Mutating a minibinder against a DUF192 domain-containing protein

The target is a DUF192 domain-containing protein from Acetoanaerobium.

Target sequence: MKLQNSKGKIIIDDLEIYDTFLKRLKGLMFKNEIPNSYAVLITPCSSIHTFFMKFEIGVIYLDKDNTVVKFTSSMKPFRLGPFVKQASKVIEYDSKKTTIELKKGDKLYLI

Starting binder sequence: NNDEDKEYNLAELEAAPELSPHAKRVLRKVRRVLRRQIRAMERHGDSPEVRRILRHYRGILARIRALLARAGVPDGDDDEDEDDAGAIIQ

Modelled complex:
């Protein structure tokens, strides 16, 4: 799948859906790296941590309508993230390999 | 000013002489969610992958419990409040 913004720009070329119990719990934990323009969408999800992560991630928190409710452009390993009450999905990508600019209220599309 | 958006470095909390009230609330919520996720993993099935994830989650839970105990927060049973814990992932 791909992630598109409201202006029609593809911001992630390879979006993988993590919706099974073990995939959601494992996330990107223990991976040495992921490619540029690659992300995982974790659903359901409203909070994350980065324990045992090996790289910095960007984190996009989405509500059920794929509207951005919080955007963290870089989160270091070994952190506890916030609980984002409105979030039902979270997208994670490598913040050093992929640059994304978003703000609260932006609408995103999975295509 | 908006503590709800704050992310915490667990190692920095462990090194700090005390925890803020907001940090305590976040840690209690994370403790509750981790306990539920660990119980769910224990019921999911036994496999090398499940055991690896469980080991790491139990490690994180033990660190949070130690922080809360140091701060005088009881290691109480959180099971009665199931309402507001979202999924926590890495």
């Amino acid at each position: 799948m791909k992630l598109q913004n409201s202006k029609g720009k593809i911001i992630i070329d390879d979006l993988e859906i993590y919706d099974t119990f073990l995939k959601r719990l494992k996330g990107l934990m223990f991976k040495n790296e992921i490619p540029n323009s690659y992300a995982v969408l974790i659903t359901p999800c409203s909070s994350i941590h980065t324990f045992f992560m090996k790289f910095e991630i960007g984190v996009i928190y989405l509500d059920k309508d794929n509207t951005v409710v919080k955007f963290t452009s870089s989160m270091k390993p070994f952190r506890l993230g916030p609980f984002v009450k409105q979030a039902s999905k979270v997208i994670e990508y490598d913040s050093k390999k992929t640059t994304i600019e978003l703000k609260k209220g932006d609408k995103l599309y999975l295509i | 000013n908006n503590d709800e958006d704050k992310e915490y470095n667990l190692a920095e909390l462990e090194a700090a002489p005390e925890l803020s009230p907001h940090a305590k609330r976040v840690l209690r919520k994370v403790r509750r969610v981790l306990r539920r996720q660990i119980r769910a993993m224990e019921r999911h099935g036994d496999s090398p992958e499940v055991r690896r994830i469980l080991r790491h989650y139990r490690g994180i839970l033990a660190r949070i419990r130690a922080l809360l105990a140091r701060a005088g927060v009881p290691d109480g049973d959180d099971d009665e409040d199931e309402d507001d814990a979202g999924a926590i992932i890495q």

All structures and binding outcomes here are computed predictions rather than measurements.

Introducing M41V into the starting binder leaves its predicted affinity essentially unchanged. Met41, in the binder's second helix, rests against the target's Phe21 and Leu25, and the shorter valine reaches both as well. Either hydrophobic side chain appears to serve. The starting design remains the baseline, the best design so far, from which each mutant is made.

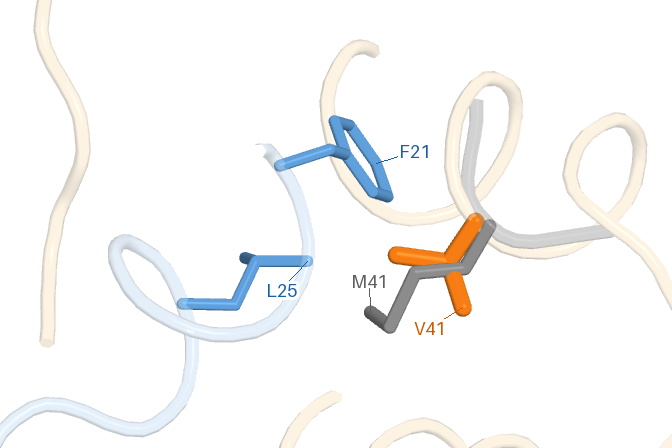
M41V beside target Phe21 and Leu25, with the old side chain gray, the new one orange and target residues blue. In every panel, a dashed line is a polar contact in that particular model; the text follows the consensus of the predictions, so the two can differ.

Against the baseline, L10I+A40L likely ties on predicted binding. Isoleucine keeps the contact that Leu10, in the binder's first helix, makes with target Phe51. In the second helix, leucine meets target Phe21 as alanine does, so its extra carbons find no new partner. Neither mutation is kept.

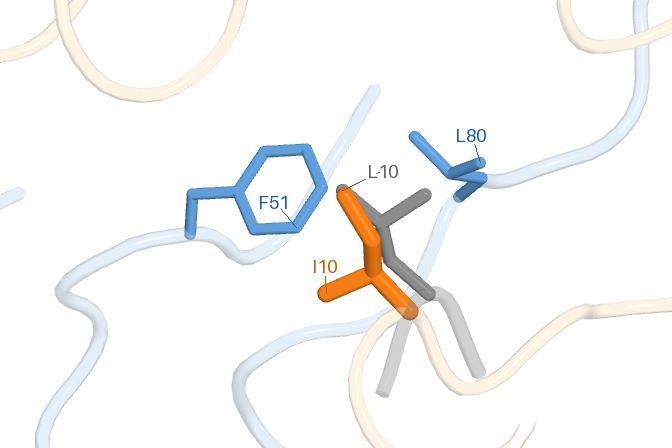
L10I with target Phe51 and Leu80.

For K29E+V33E, the computed verdict is a loss. Binder Lys29 and Val33, a turn apart in the second helix, both lie against target Phe83. The mutant cannot be placed reliably on the target, so its contacts are unknown, but two carboxylates are plausibly poor company for an aromatic ring. The baseline stands.

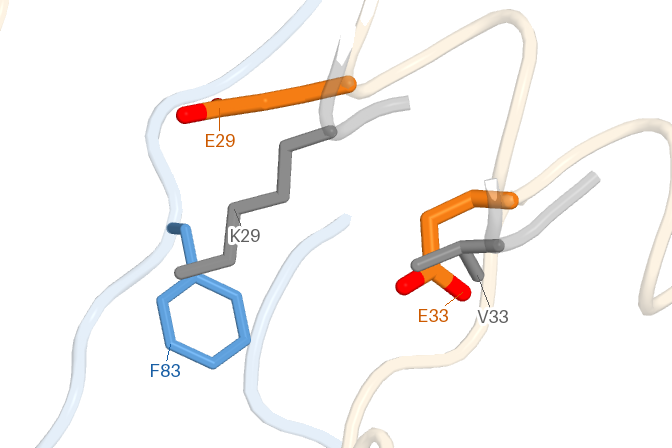
K29E+V33E with target Phe83.

A40G+G86A is a predicted gain for binding. Without its methyl group, binder residue 40 only grazes target Phe21. In the binder's C-terminal tail, Gly86 brushes target Ser46, whereas alanine has no consistent partner. These diminished contacts do not explain the improvement. Both mutations enter the baseline.

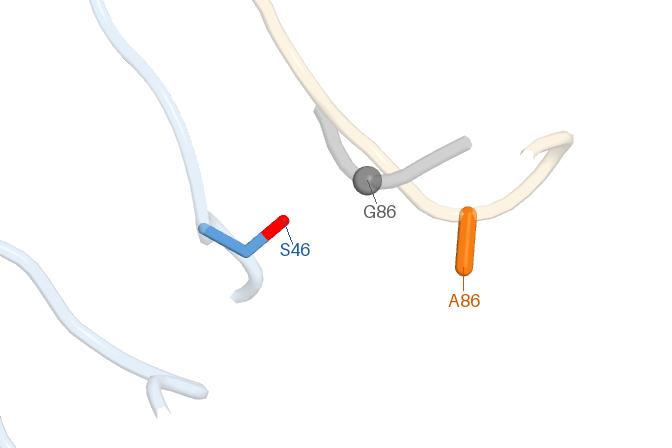
G86A near target Ser46.

Introducing L54M makes no appreciable difference to predicted affinity. Neither leucine nor methionine at this position in the binder's third helix stays in contact with the target, which probably explains the indifference. Leucine is retained.

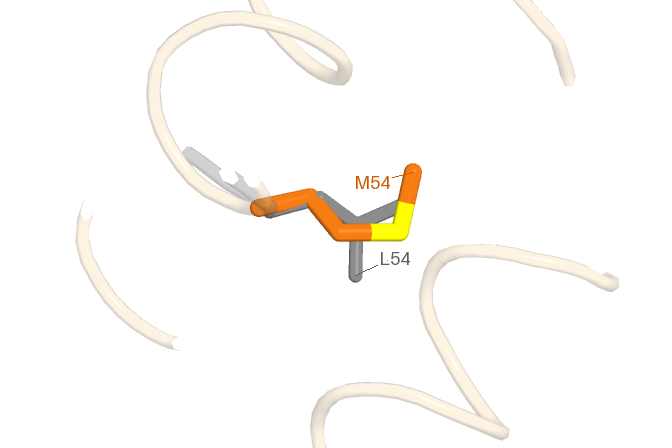
L54M, with no target residue close enough to be drawn.

Compared with the baseline, L34F is expected to win on binding. Leu34, in the binder's second helix, has no lasting target contact, but phenylalanine reaches target His49. The larger, flat side chain presumably spans a gap and offers the imidazole a surface to lean on. Binder Glu7 also picks up a contact with target Met75. L34F is carried forward.

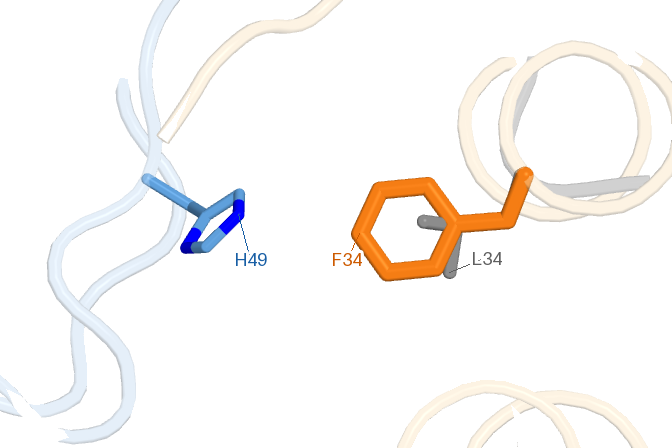
L34F with target His49.

The prediction for G40M+I89Q is a loss. Methionine restores packing between binder position 40 and target Phe21. In the binder's tail, Ile89 nestles among target Arg24, Leu25, Ile42 and Cys45, while its backbone pairs with those of Ser47 and His49. Glutamine preserves most of this, but trades packing against Leu25 for a hydrogen bond to that residue's backbone. This mutant alone cannot show which change is costly, and both are dropped.

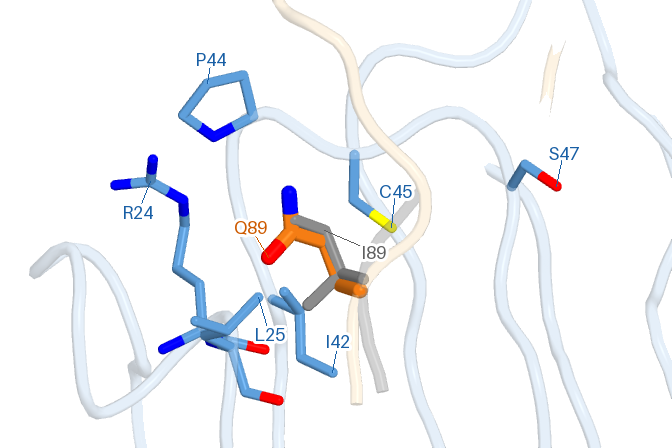
I89Q among target Arg24, Leu25, Ile42, Cys45 and Ser47.

E7R+Q37M is a large loss for predicted binding. In the binder's N-terminal loop, Glu7 lies against target Met75, whereas arginine brings a positive charge close to target Arg79. In the second helix, Gln37 contacts target Leu25, whereas methionine only skims target His49. Binder Asn9 also loses target Arg79, and binder Lys29 and Val30 lose target Phe83. New contacts from binder Ile53 and Tyr57, to target Leu25 and Phe52 respectively, fail to compensate. Charge repulsion may help unsettle the interface, though its effect is not isolated. The pair is discarded.

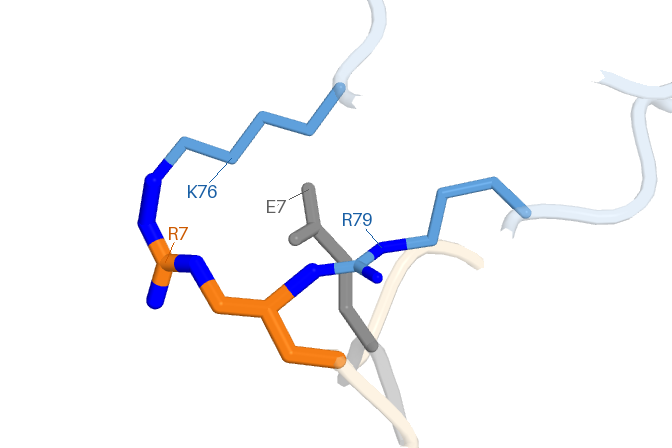
E7R near target Lys76 and Arg79, with the old binder laid onto the new pose.

Introducing N9S+F34L+I53F lowers predicted affinity. Serine keeps the contact of binder Asn9 with target Arg79. In the third helix, Ile53 touches target Lys26, and phenylalanine spreads onto Leu25, Met29 and Phe30 too. Binder Glu12 even gains a salt bridge to target Arg79. However, binder position 34 loses target His49, and binder Ile89 loses both its backbone bond to that histidine and its contact with target Leu25. Undoing the favorable L34F probably accounts for some of the decline. The baseline is unchanged.

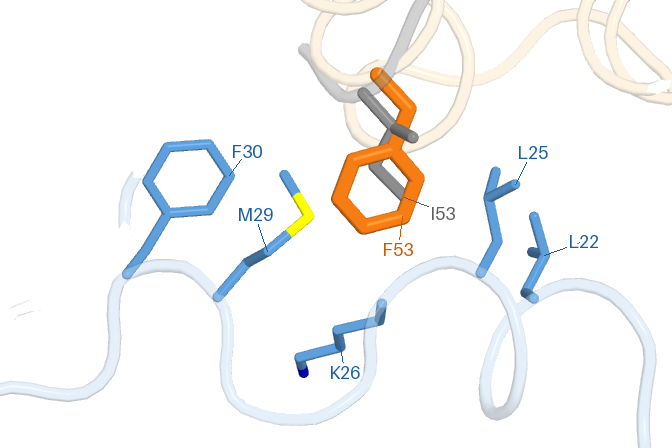
I53F with target Leu22, Leu25, Lys26, Met29 and Phe30.

Against the baseline, E7L likely loses on predicted binding. Leucine keeps the glutamate's contact with target Met75 and adds Gly81 and Pro82, but at the other end of the binder chain, Ile89 lets go of target Leu25. Extra local packing may therefore come at the price of fit elsewhere. The mutation is not kept.

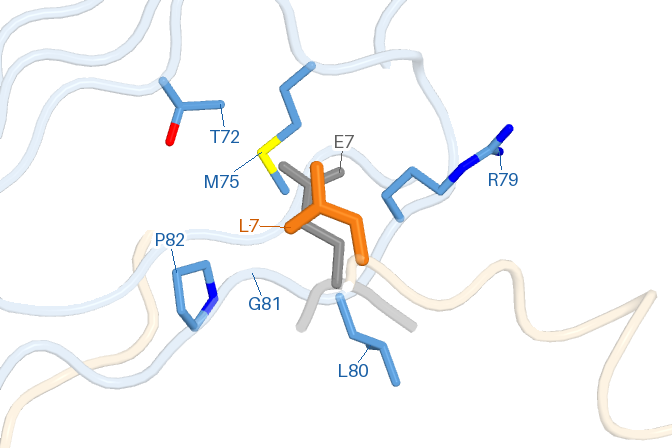
E7L with target Met75, Arg79, Gly81 and Pro82.

For K6R+H56V+I60V, the computed verdict is a gain. Binder Arg6, like the lysine before it, only brushes target Leu80, Gly81 and Pro82. In the third helix, Val56 keeps the histidine's contacts with target Phe30 and Phe52 and adds Met29, while Val60 holds target Phe51 but gives up Phe52. Elsewhere, binder Leu10 gains target Leu80, and binder Tyr57 and Ile89 lose target Met29 and Leu25, respectively. Compact nonpolar side chains may suit this phenylalanine-rich patch, although no single mutation can be credited. All three join the baseline.

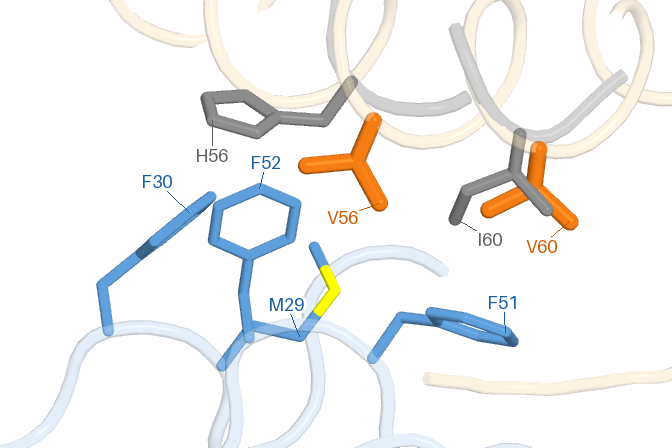
H56V+I60V against target Met29, Phe30, Phe51 and Phe52.

A87Y+I89L+Q90L is a predicted loss for binding. In the baseline, binder Gln90 lies against target Gly27 and Met29 and forms hydrogen bonds with the target's Leu28 backbone, His49 and Glu92. Leucine has no polar side chain, and it moves into the site of binder Ile89, beside target Arg24 and Ile42. Binder Leu89 shifts to target Ser47, Ile48 and Phe83, while binder Tyr87 settles on target Ser46 and Phe83, replacing the alanine's glancing contacts. The tail seems to slip by one residue, perhaps for want of its polar anchor. None of these mutations is retained.

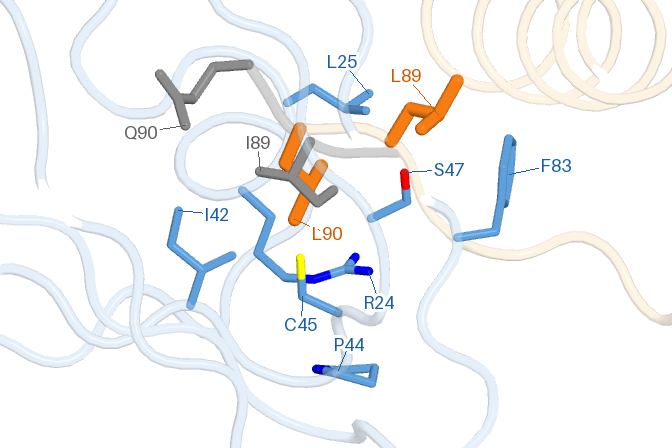
I89L+Q90L with target Arg24, Leu25, Ile42, Ser47 and Phe83.

Introducing N9D+I88L leaves predicted affinity about the same. Aspartate adds a salt bridge to the existing contact with target Arg79. Binder residue 88 stays on target Phe83 but exchanges Ile48 and His49 for packing and backbone pairing with Ser47, and binder Ala86 pairs with the backbone of target Ser46. Meanwhile, binder Leu10 loses target Leu80. The new polar bonds may simply offset the lost packing, and the baseline stands.

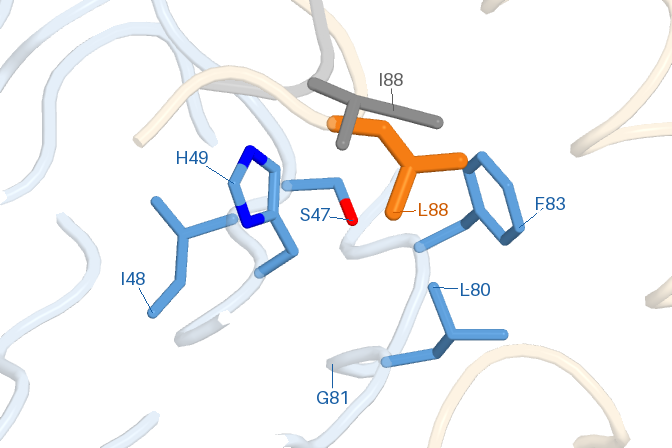
I88L with target Ser47, Ile48, His49 and Phe83.

Relative to the baseline, V30I+A86M is expected to lose on binding. In the binder's second helix, isoleucine meets target Leu80 and Phe83 just as valine does. In the tail, methionine adds target Ser47 to the alanine's contact with Phe83, and binder Gln90 gains target Met53. Yet binder Asp5 loses its salt bridge to target Lys70, and binder Phe34 leaves target His49. Enlarging two side chains around the same ring may nudge the binder out of position. Both mutations are dropped.

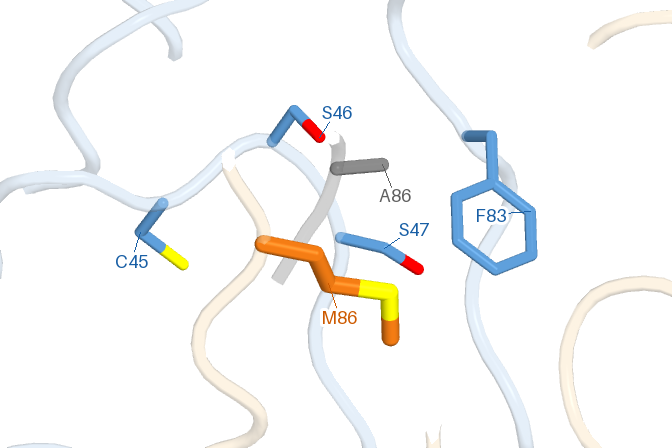
A86M with target Cys45, Ser46, Ser47 and Phe83.

For I89Q alone, the prediction is neutral. Glutamine keeps the isoleucine's packing against target Arg24, Ile42 and Cys45 and its backbone pairing, and adds a hydrogen bond to the backbone of target Leu25. Among other shifts, binder Glu7 gains a salt bridge to target Arg79, while binder Phe34 loses target His49. The tie suggests that G40M is the costly part of G40M+I89Q, although the baselines differ. The mutant is not adopted.

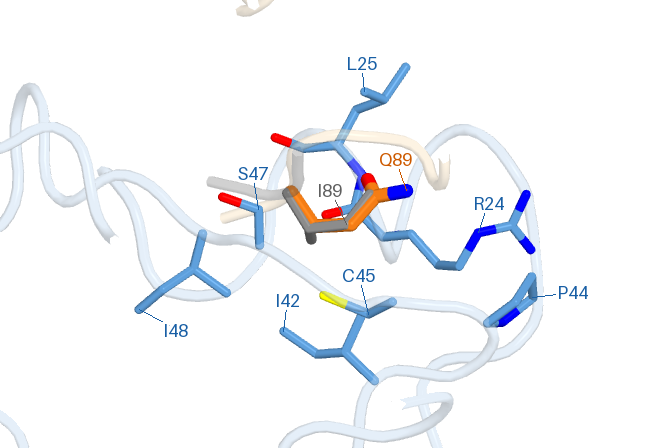
I89Q with target Arg24, Leu25, Ile42, Cys45, Ser47 and Ile48.

Y57R+I88L+I89Q is a gain for predicted binding. In the binder's third helix, arginine preserves the tyrosine's hydrogen bonds to target His49 and the Leu25 backbone, and still lies against Leu25, though no longer against His49. Binder Leu88 again trades target Ile48 and His49 for hydrogen bonding with Ser47. Binder Gln89 gains a hydrogen bond to target Arg24 and gives up backbone pairing with His49. Binder Ala86 now rests on target Pro44 and Cys45 and pairs with Ser46. Since I88L and I89Q each appear in a neutral mutant, the benefit may come from Y57R or from the combination. All three are carried forward.

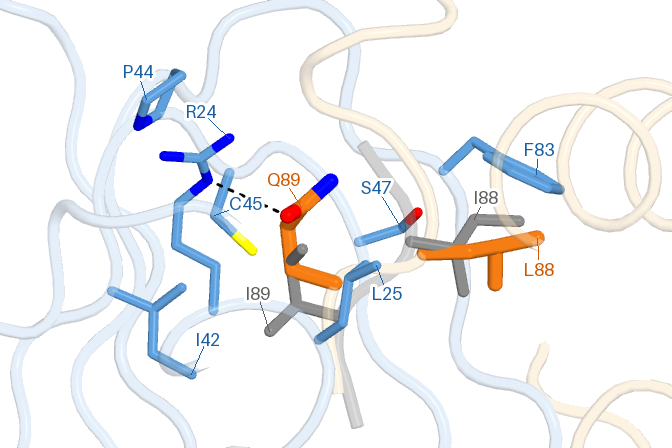
I88L+I89Q with target Arg24, Ile42, Cys45, Ser47 and Phe83.

Introducing E7I+N9D raises predicted affinity. Binder Ile7 keeps the contact with target Met75 and also lies against target Arg79, with which binder Asp9 forms a salt bridge unavailable to asparagine. Arginine has a hydrocarbon stem and a charged tip, and this pair plausibly complements both. Hydrophobicity at position 7 does not seem sufficient, given the loss with E7L, and N9D brings no gain alongside I88L. The two mutations enter the baseline together.

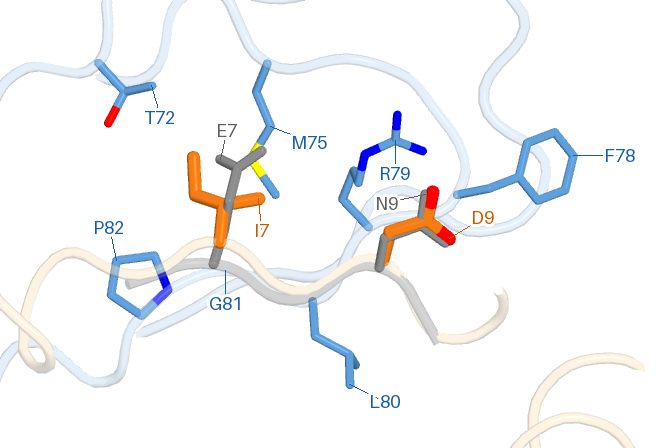
E7I+N9D with target Met75, Phe78, Arg79 and Leu80.

Against the baseline, R6K likely ties on predicted binding. Both side chains are long and positive, and both make only glancing contact with target Leu80, Gly81 and Pro82. This reversion suggests that the gain from K6R+H56V+I60V owes more to one or both valines. Arginine stays.

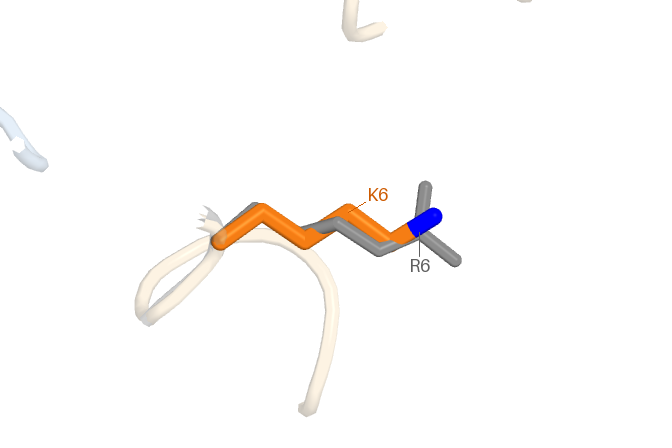
R6K, with no target residue near enough to be drawn.

The best design overall is K6R+E7I+N9D+L34F+A40G+H56V+Y57R+I60V+G86A+I88L+I89Q. It is predicted to bind far better than the starting binder, and its interface is modelled with confidence.

Final binder sequence: NNDEDRIYDLAELEAAPELSPHAKRVLRKVRRVFRRQIRGMERHGDSPEVRRILRVRRGVLARIRALLARAGVPDGDDDEDEDDAAALQQ

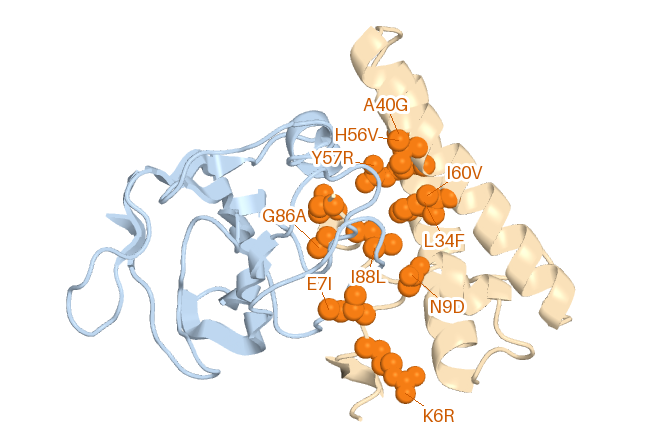
The final complex, with the target pale blue, the binder pale orange and side chains that differ from the start as orange spheres.

In the binder's N-terminal loop, the predictions favor acidic side chains at positions 5 and 9, facing target Lys70 and Arg79, together with isoleucine at 7. The backbone of binder Tyr8 pairs with target Leu80, and an aliphatic residue at 10 covers target Phe51.

Along the helices, they favor mostly nonpolar contact. Binder Lys29 and Val30 cover target Phe83, while binder Gln37, Met41, His44 and Val50 cover the target's Phe21, Leu22 and Leu25. Phenylalanine at 34 reaches target His49, and valines at 56 and 60 fit the patch of target Met29, Phe30, Phe51 and Phe52. Polar support comes from binder Glu49, opposite target Lys26, and from a long hydrogen-bonding side chain at 57. In the tail, the favored arrangement pairs the binder's backbone with target Ser46, Ser47 and His49, using alanine at 86, leucine at 88 and glutamines at 89 and 90.

The predictions argue against leucine at binder position 7. With less certainty, because the mutations come in groups, they also disfavor arginine at 7, glutamates at 29 and 33, methionine at 37 or 40, added bulk at 30 and 86 together, and removal of either the ring at 34 or the polar side chain at 90.